A leucine at the start of a helix, just after a loop proline, is the landmark of this site on a transcriptional regulator from Flavobacteriales. Around it lie small hydrophobic patches, lysines and a serine-rich stretch.

Target sequence: MKRSIEIDEKIFQDAVKFYGIIFNIPLLASKIYAYLLFDYERGGITFDEFVDVFSVSKSSVSTSISLLLNAQLIIDHSKMDERKRYFFINDEYKKIRFEKIVQKMQDELKLIDDLNNFKKVEDIEYNTKMEAYKALLNKNIINIQESLNKL

Starting design, a 94-residue minibinder: SEFKRGLERDLDKLLAKYPEVKDHPKANKLIKALFAAVGAGSSDEAMLKAKDAELQLDDIKFKTKDKIIKEAIREAMDIANAGLVILYEADLNQ

Predicted complex (target, then binder):
Amino acid sequence: MKRSIEIDEKIFQDAVKFYGIIFNIPLLASKIYAYLLFDYERGGITFDEFVDVFSVSKSSVSTSISLLLNAQLIIDHSKMDERKRYFFINDEYKKIRFEKIVQKMQDELKLIDDLNNFKKVEDIEYNTKMEAYKALLNKNIINIQESLNKL
Amino acid sequence: SEFKRGLERDLDKLLAKYPEVKDHPKANKLIKALFAAVGAGSSDEAMLKAKDAELQLDDIKFKTKDKIIKEAIREAMDIANAGLVILYEADLNQ
């Protein structure tokens, strides 16, 4: 077994459990993702390294990598003068994730406006709470968009 | 369904290949639970049960000194992973 990078076993196991839940992905996919988080130098990890490090079939690694690529959690590229594919954390995923969250909040705000245009509610307490909720959504949209401009 | 029946055949072959699994009650129980959860499909409950079984089996695989049990667990999880990826991708495309 030949690791090309240094890992901390406790942090690795914590990451495996965390991202398995947050991304709702199988264990091997979680292990591949967590291992890549330790590639600080961005040298990239090959397909064969995953097979060797985790002692799993090539078929399992292949399907898990495909799952991660399709979810945009990792990326791949070939280095010049090499025929091997190298895999990396997708640094753009944090932006992708939060752009989707912003879009969902914007969609909800539009739906709330559509409902309010259909029928006006006269209850003052209801309207006060609804405006507070809309304000919560708007504040979060603005804060997230400002932060995303710095990524 | 044919997906579930295929997994049941794979489980039967696995347990026949590694009869020693019966001598490790926790691994035996967890391997069966994993295949049952994967065969139950992509519901949130079934996927959670599958993840829980994977985590416990992985821990046993890491800790055990019994090479036969370690290999049985490795093969079981390898087979189940293929099924889990299929379920995840089907759910993602909805």

All structures and outcomes here come from comparing computed models, not from measurement. Each step mutates the parent, meaning the best binder so far, and is judged against it.

## Step 1: L84N/V85K

On binder helix 5, L84 rests against target P26, and V85 against target T63 and L67. With L84N/V85K, the design is predicted to bind far worse. No reliable pose emerges. Polar groups probably suit this largely nonpolar patch poorly, though neither mutation can be blamed individually.

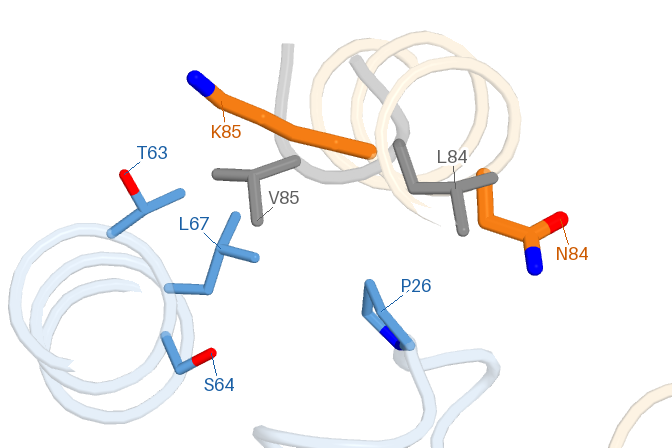
L84N/V85K near target P26, T63 and L67, with old side chains in gray, new ones in orange and target residues in blue. Throughout, dashed lines are the polar contacts of just the one model drawn; the text goes by what most predictions agree on, which may be fewer bonds.

## Step 2: E54M

E54M replaces a helix 4 glutamate that lies against target L27 and hydrogen-bonds to its backbone. The variant is predicted to bind worse, and its placement is uncertain. Methionine offers similar length without the carboxylate, which suggests that the acidic group matters.

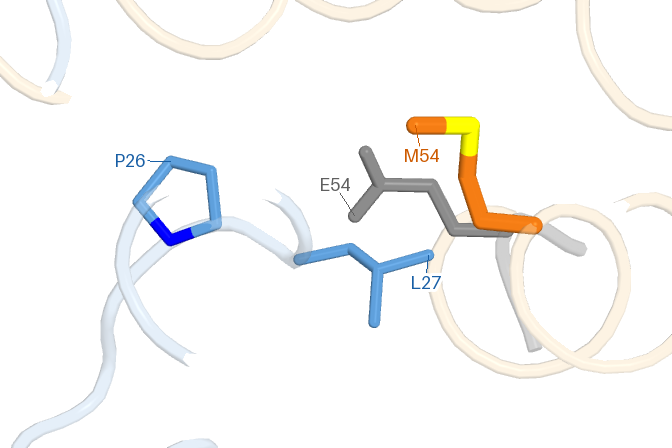
E54M beside target P26 and L27.

## Step 3: D78H

Binder D78, on helix 5, hydrogen-bonds to target S57 and S60. D78H is predicted to bind far worse. The complex is too uncertain to inspect, but a bulky ring is unlikely to reproduce the fit of a compact carboxylate between serines.

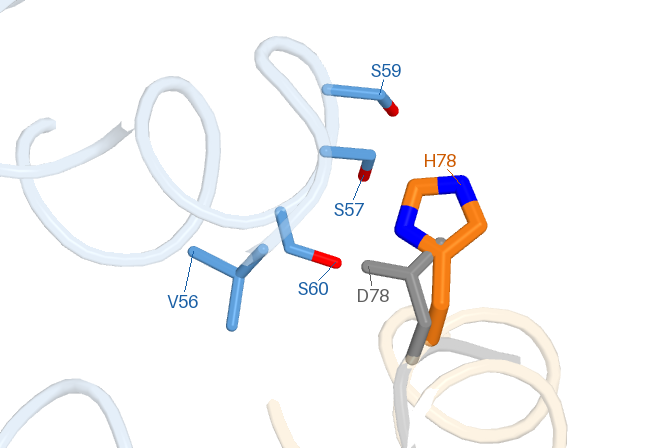
D78H laid onto the parent's pose, near target S57 and S60.

## Step 4: Y88M

Further along helix 5, Y88M removes a ring that covers target N24, I25 and L67. Predicted binding is worse, with no dependable pose. A thin, flexible methionine may not span these residues as the broad tyrosine does.

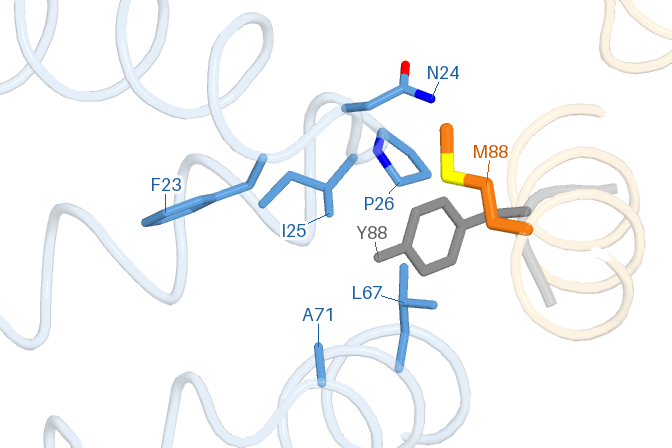
Y88M with target N24, I25, P26 and L67.

## Step 5: D58M

D58 on binder helix 4 touches target L27 and forms a salt bridge with target K31. The D58M variant is predicted to bind far worse. Its contacts cannot be assigned, but the loss of the charge pair is a likely cause.

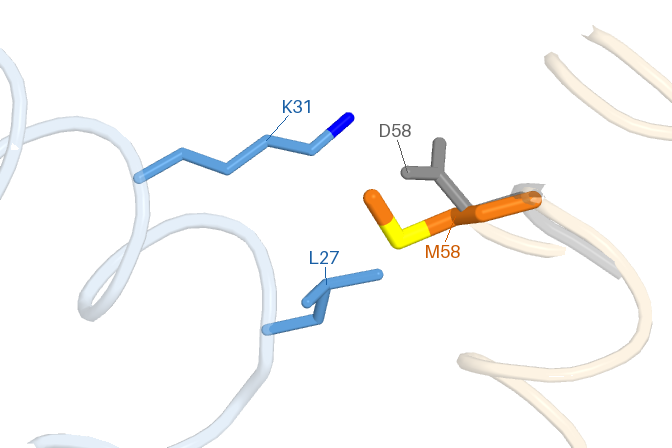
D58M overlaid on the parent's pose, beside target L27 and K31.

## Step 6: D78I

D78I puts a branched hydrocarbon in place of the aspartate that bonds to target S57 and S60. The result is a design predicted to bind far worse, without a settled pose. As with histidine, the serines presumably lose a well-placed hydrogen-bond acceptor.

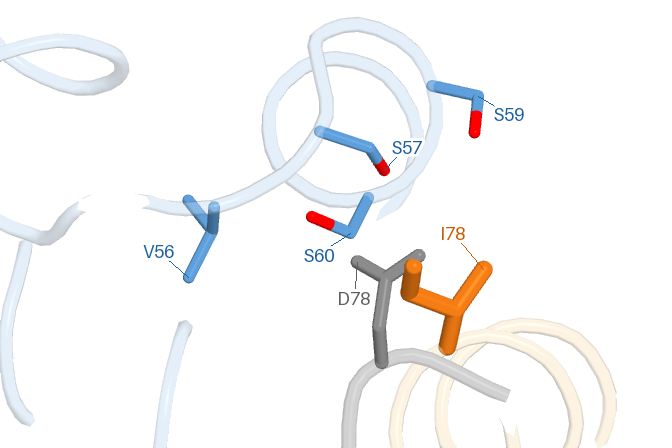
D78I near target V56, S57 and S60.

## Step 7: E54V

E54V exchanges the glutamate that reaches the backbone of target L27 for a short, branched residue. This variant is predicted to bind far worse and cannot be placed with confidence. Like methionine, valine lacks the acid, and its poorer fit to a helix may explain the larger penalty.

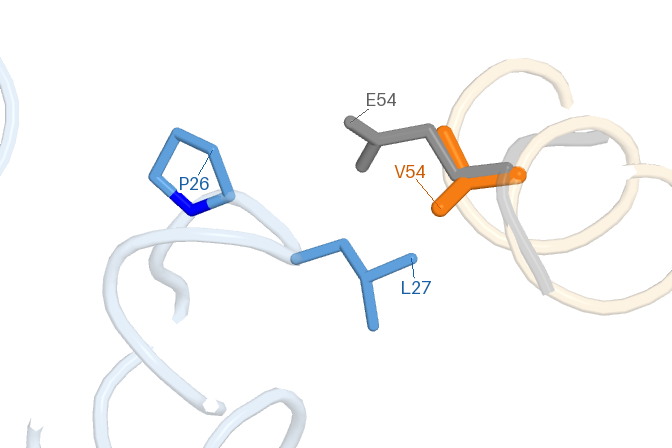
E54V set onto the parent's pose, next to target P26 and L27.

## Step 8: E54D

E54D shortens the same glutamate, which contacts target L27, by one carbon. Predicted binding is about the same, so the parent stays.

D54 still touches L27 but trades the backbone hydrogen bond for a salt bridge with target K31. The pose shifts: binder D44 meets target I21, binder L48 meets target K17, and binder K51 leaves target N24 to bond to the backbone of target I25. Binder D58 loses contact with L27. These gains and losses appear to cancel.

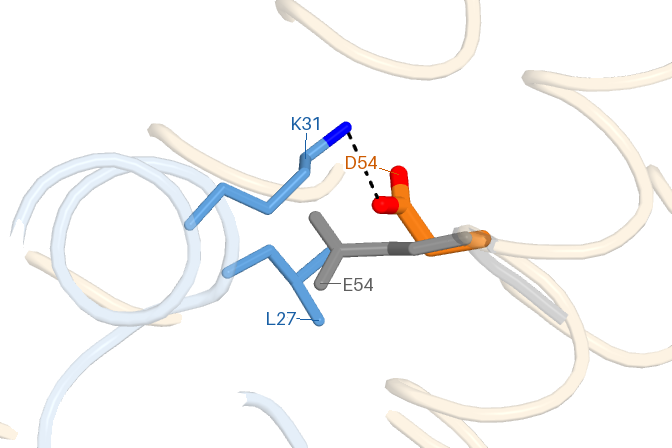
E54D with target L27 and K31, the parent laid onto the new pose.

## Step 9: E54Y/N81V

E54Y/N81V alters both interface helices, where E54 bonds to the backbone of target L27 and N81 to target S64. The double mutant is predicted to bind far worse, and no clear arrangement is found. Losing the acid at binder position 54 could be enough, so the effect of N81V remains unknown.

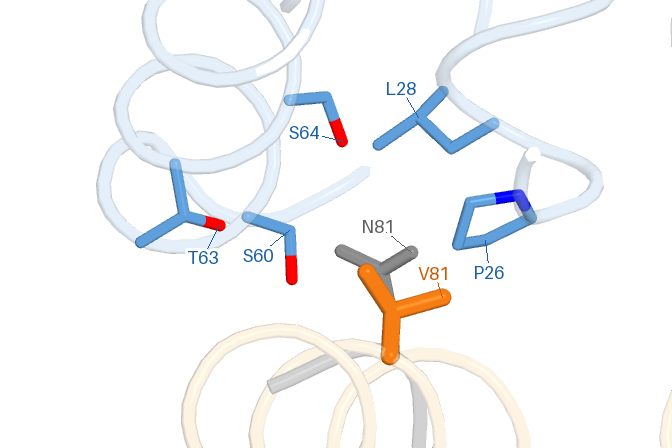
N81V on the parent's pose, near target L28, S60 and S64.

## Step 10: M77I

M77 on binder helix 5 only grazes target L27. With M77I, predicted binding is far worse and the pose is unresolved. So slight a contact does not explain the loss; branching close to the backbone may disturb the helix or its packing.

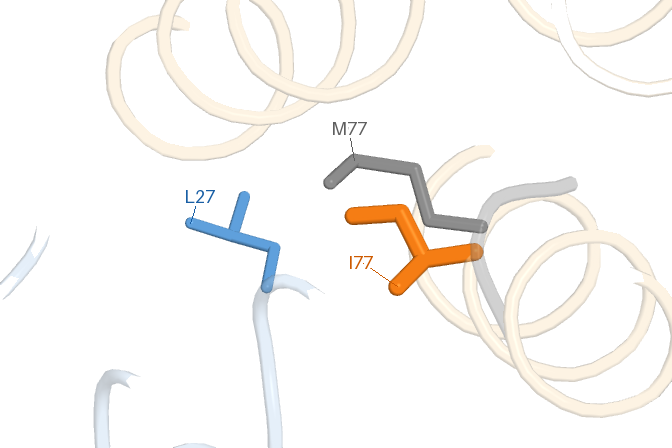
M77I beside target L27.

## Step 11: K51L

K51L replaces a helix 4 lysine that lies against target G20 and N24 and hydrogen-bonds to the latter. The design is predicted to bind far better and becomes the parent.

L51 nestles against target G20, I21 and L27, and binder L48 gains contact with I21. Because glycine has no side chain, G20 probably leaves a shallow hollow among nonpolar neighbors. Leucine can fill such a space without the cost of burying a charge.

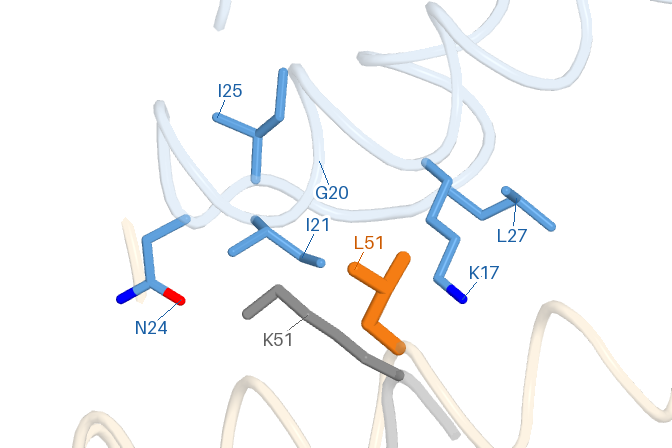
K51L among target G20, I21, N24 and L27.

## Step 12: V85L

In the parent carrying K51L, V85L enlarges the valine that meets target T63 and L67. The variant is predicted to bind far worse, with no trustworthy pose. Both residues are hydrophobic, so size or shape is the likely problem.

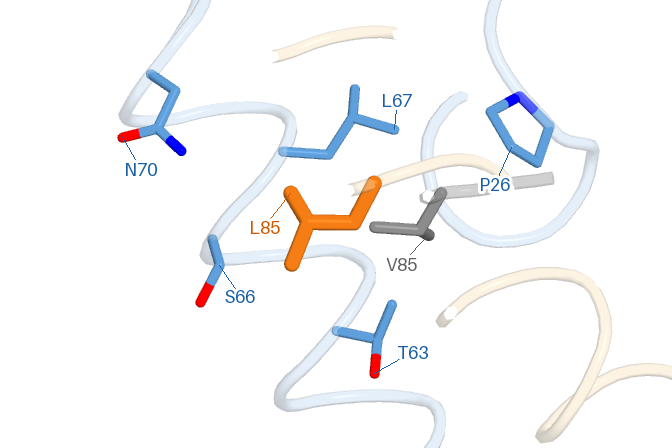
V85L near target P26, T63 and L67.

## Step 13: E54D/D91K

E54D/D91K shortens the glutamate bonded to the backbone of target L27 and reverses the charge of a helix 5 residue that has no lasting target contact. Together they give a design predicted to bind better, and both are carried forward.

D54 touches L27 and pairs with target K31, while K91 only brushes target N24. As the pose shifts, binder D44 reaches target I21, and binder L48 and L51 reach target K17. L51 leaves I21, and binder L55 and D58 leave L27. E54D alone was neutral in the starting design, so the gain could come from D91K, from D54 working with L51, or from both.

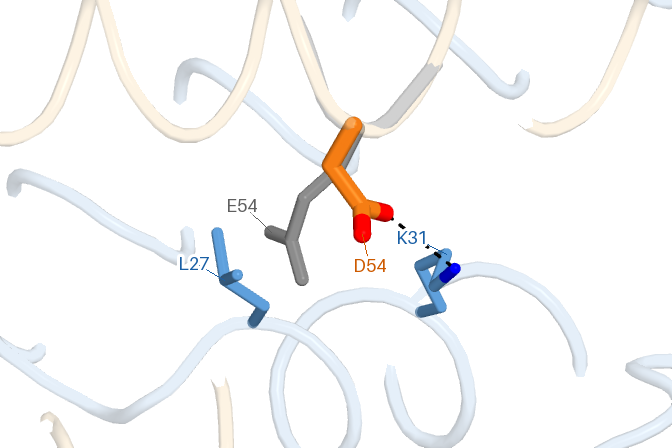
E54D beside target L27 and K31, with the previous parent laid onto the new pose.

## Step 14: V85L

In the shifted pose, binder V85 sits against target P26 and T63. On this parent, V85L is predicted to bind far worse. L85 keeps contact with T63 but loses P26. A penalty in both backgrounds suggests a space that fits valine closely and cannot take a longer side chain.

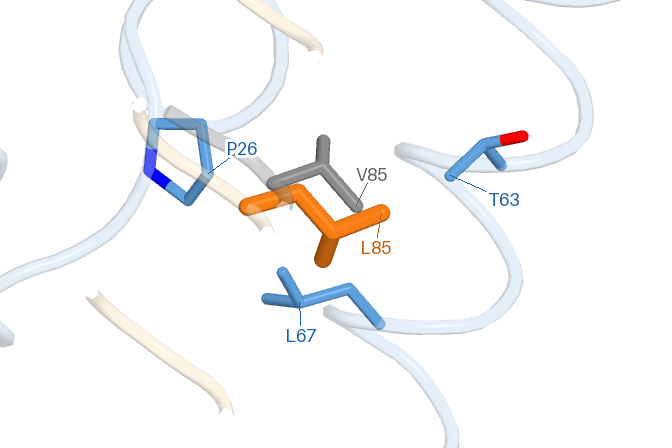
V85L with target P26, T63 and L67.

## Step 15: M77Q

M77Q changes a methionine that now makes only glancing contact with target K31. The variant is predicted to bind better and is kept. Q77 touches K31 just as lightly, so the contacts do not explain the gain. Glutamine may suit a position near a charged residue while avoiding isoleucine's branch next to the backbone.

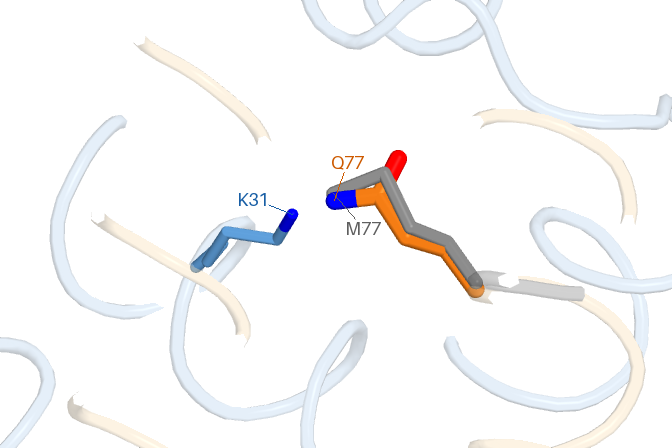
M77Q beside target K31.

## What this target wants

The best design overall carries K51L/E54D/M77Q/D91K and is predicted to bind far better than the start.

Final sequence: SEFKRGLERDLDKLLAKYPEVKDHPKANKLIKALFAAVGAGSSDEAMLKALDADLQLDDIKFKTKDKIIKEAIREAQDIANAGLVILYEAKLNQ

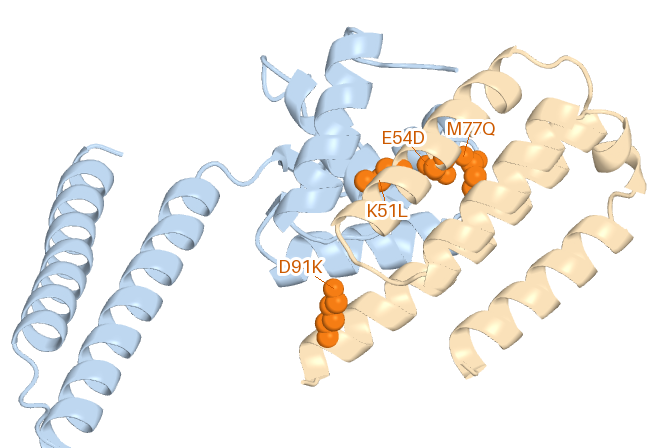
The final complex, with the target in pale blue, the binder in pale orange and the side chains that differ from the start as orange spheres.

On binder helix 4, the predictions favor leucine at position 51, over target G20 and L27, and acids at positions 54 and 58, facing target K31. On helix 5, they favor aspartate at 78 for target S57 and S60, compact valine at 85 against target P26 and T63, and tyrosine at 88 across target I25, P26 and L67. Glutamine is preferred at binder position 77, while lysine at 91 has support only alongside E54D.

In the final model, binder L84 covers target P26 and L27, and binder N81 bonds to the backbone of target L27 and L28. Both look worth keeping, though neither was mutated alone. Untested contacts include binder D52 and L55 around target K17, and binder K61, F62 and R74 around target S55.

The predictions argue against replacing the binder's acids at 54, 58 or 78 with hydrophobic residues, or making 84 and 85 polar together. They also disfavor histidine at 78, isoleucine at 77, leucine at 85 and methionine at 88. Swapping a charge for a hydrophobic side chain is favored over target G20, whereas the target's K31 and serines appear to need their carboxylate partners.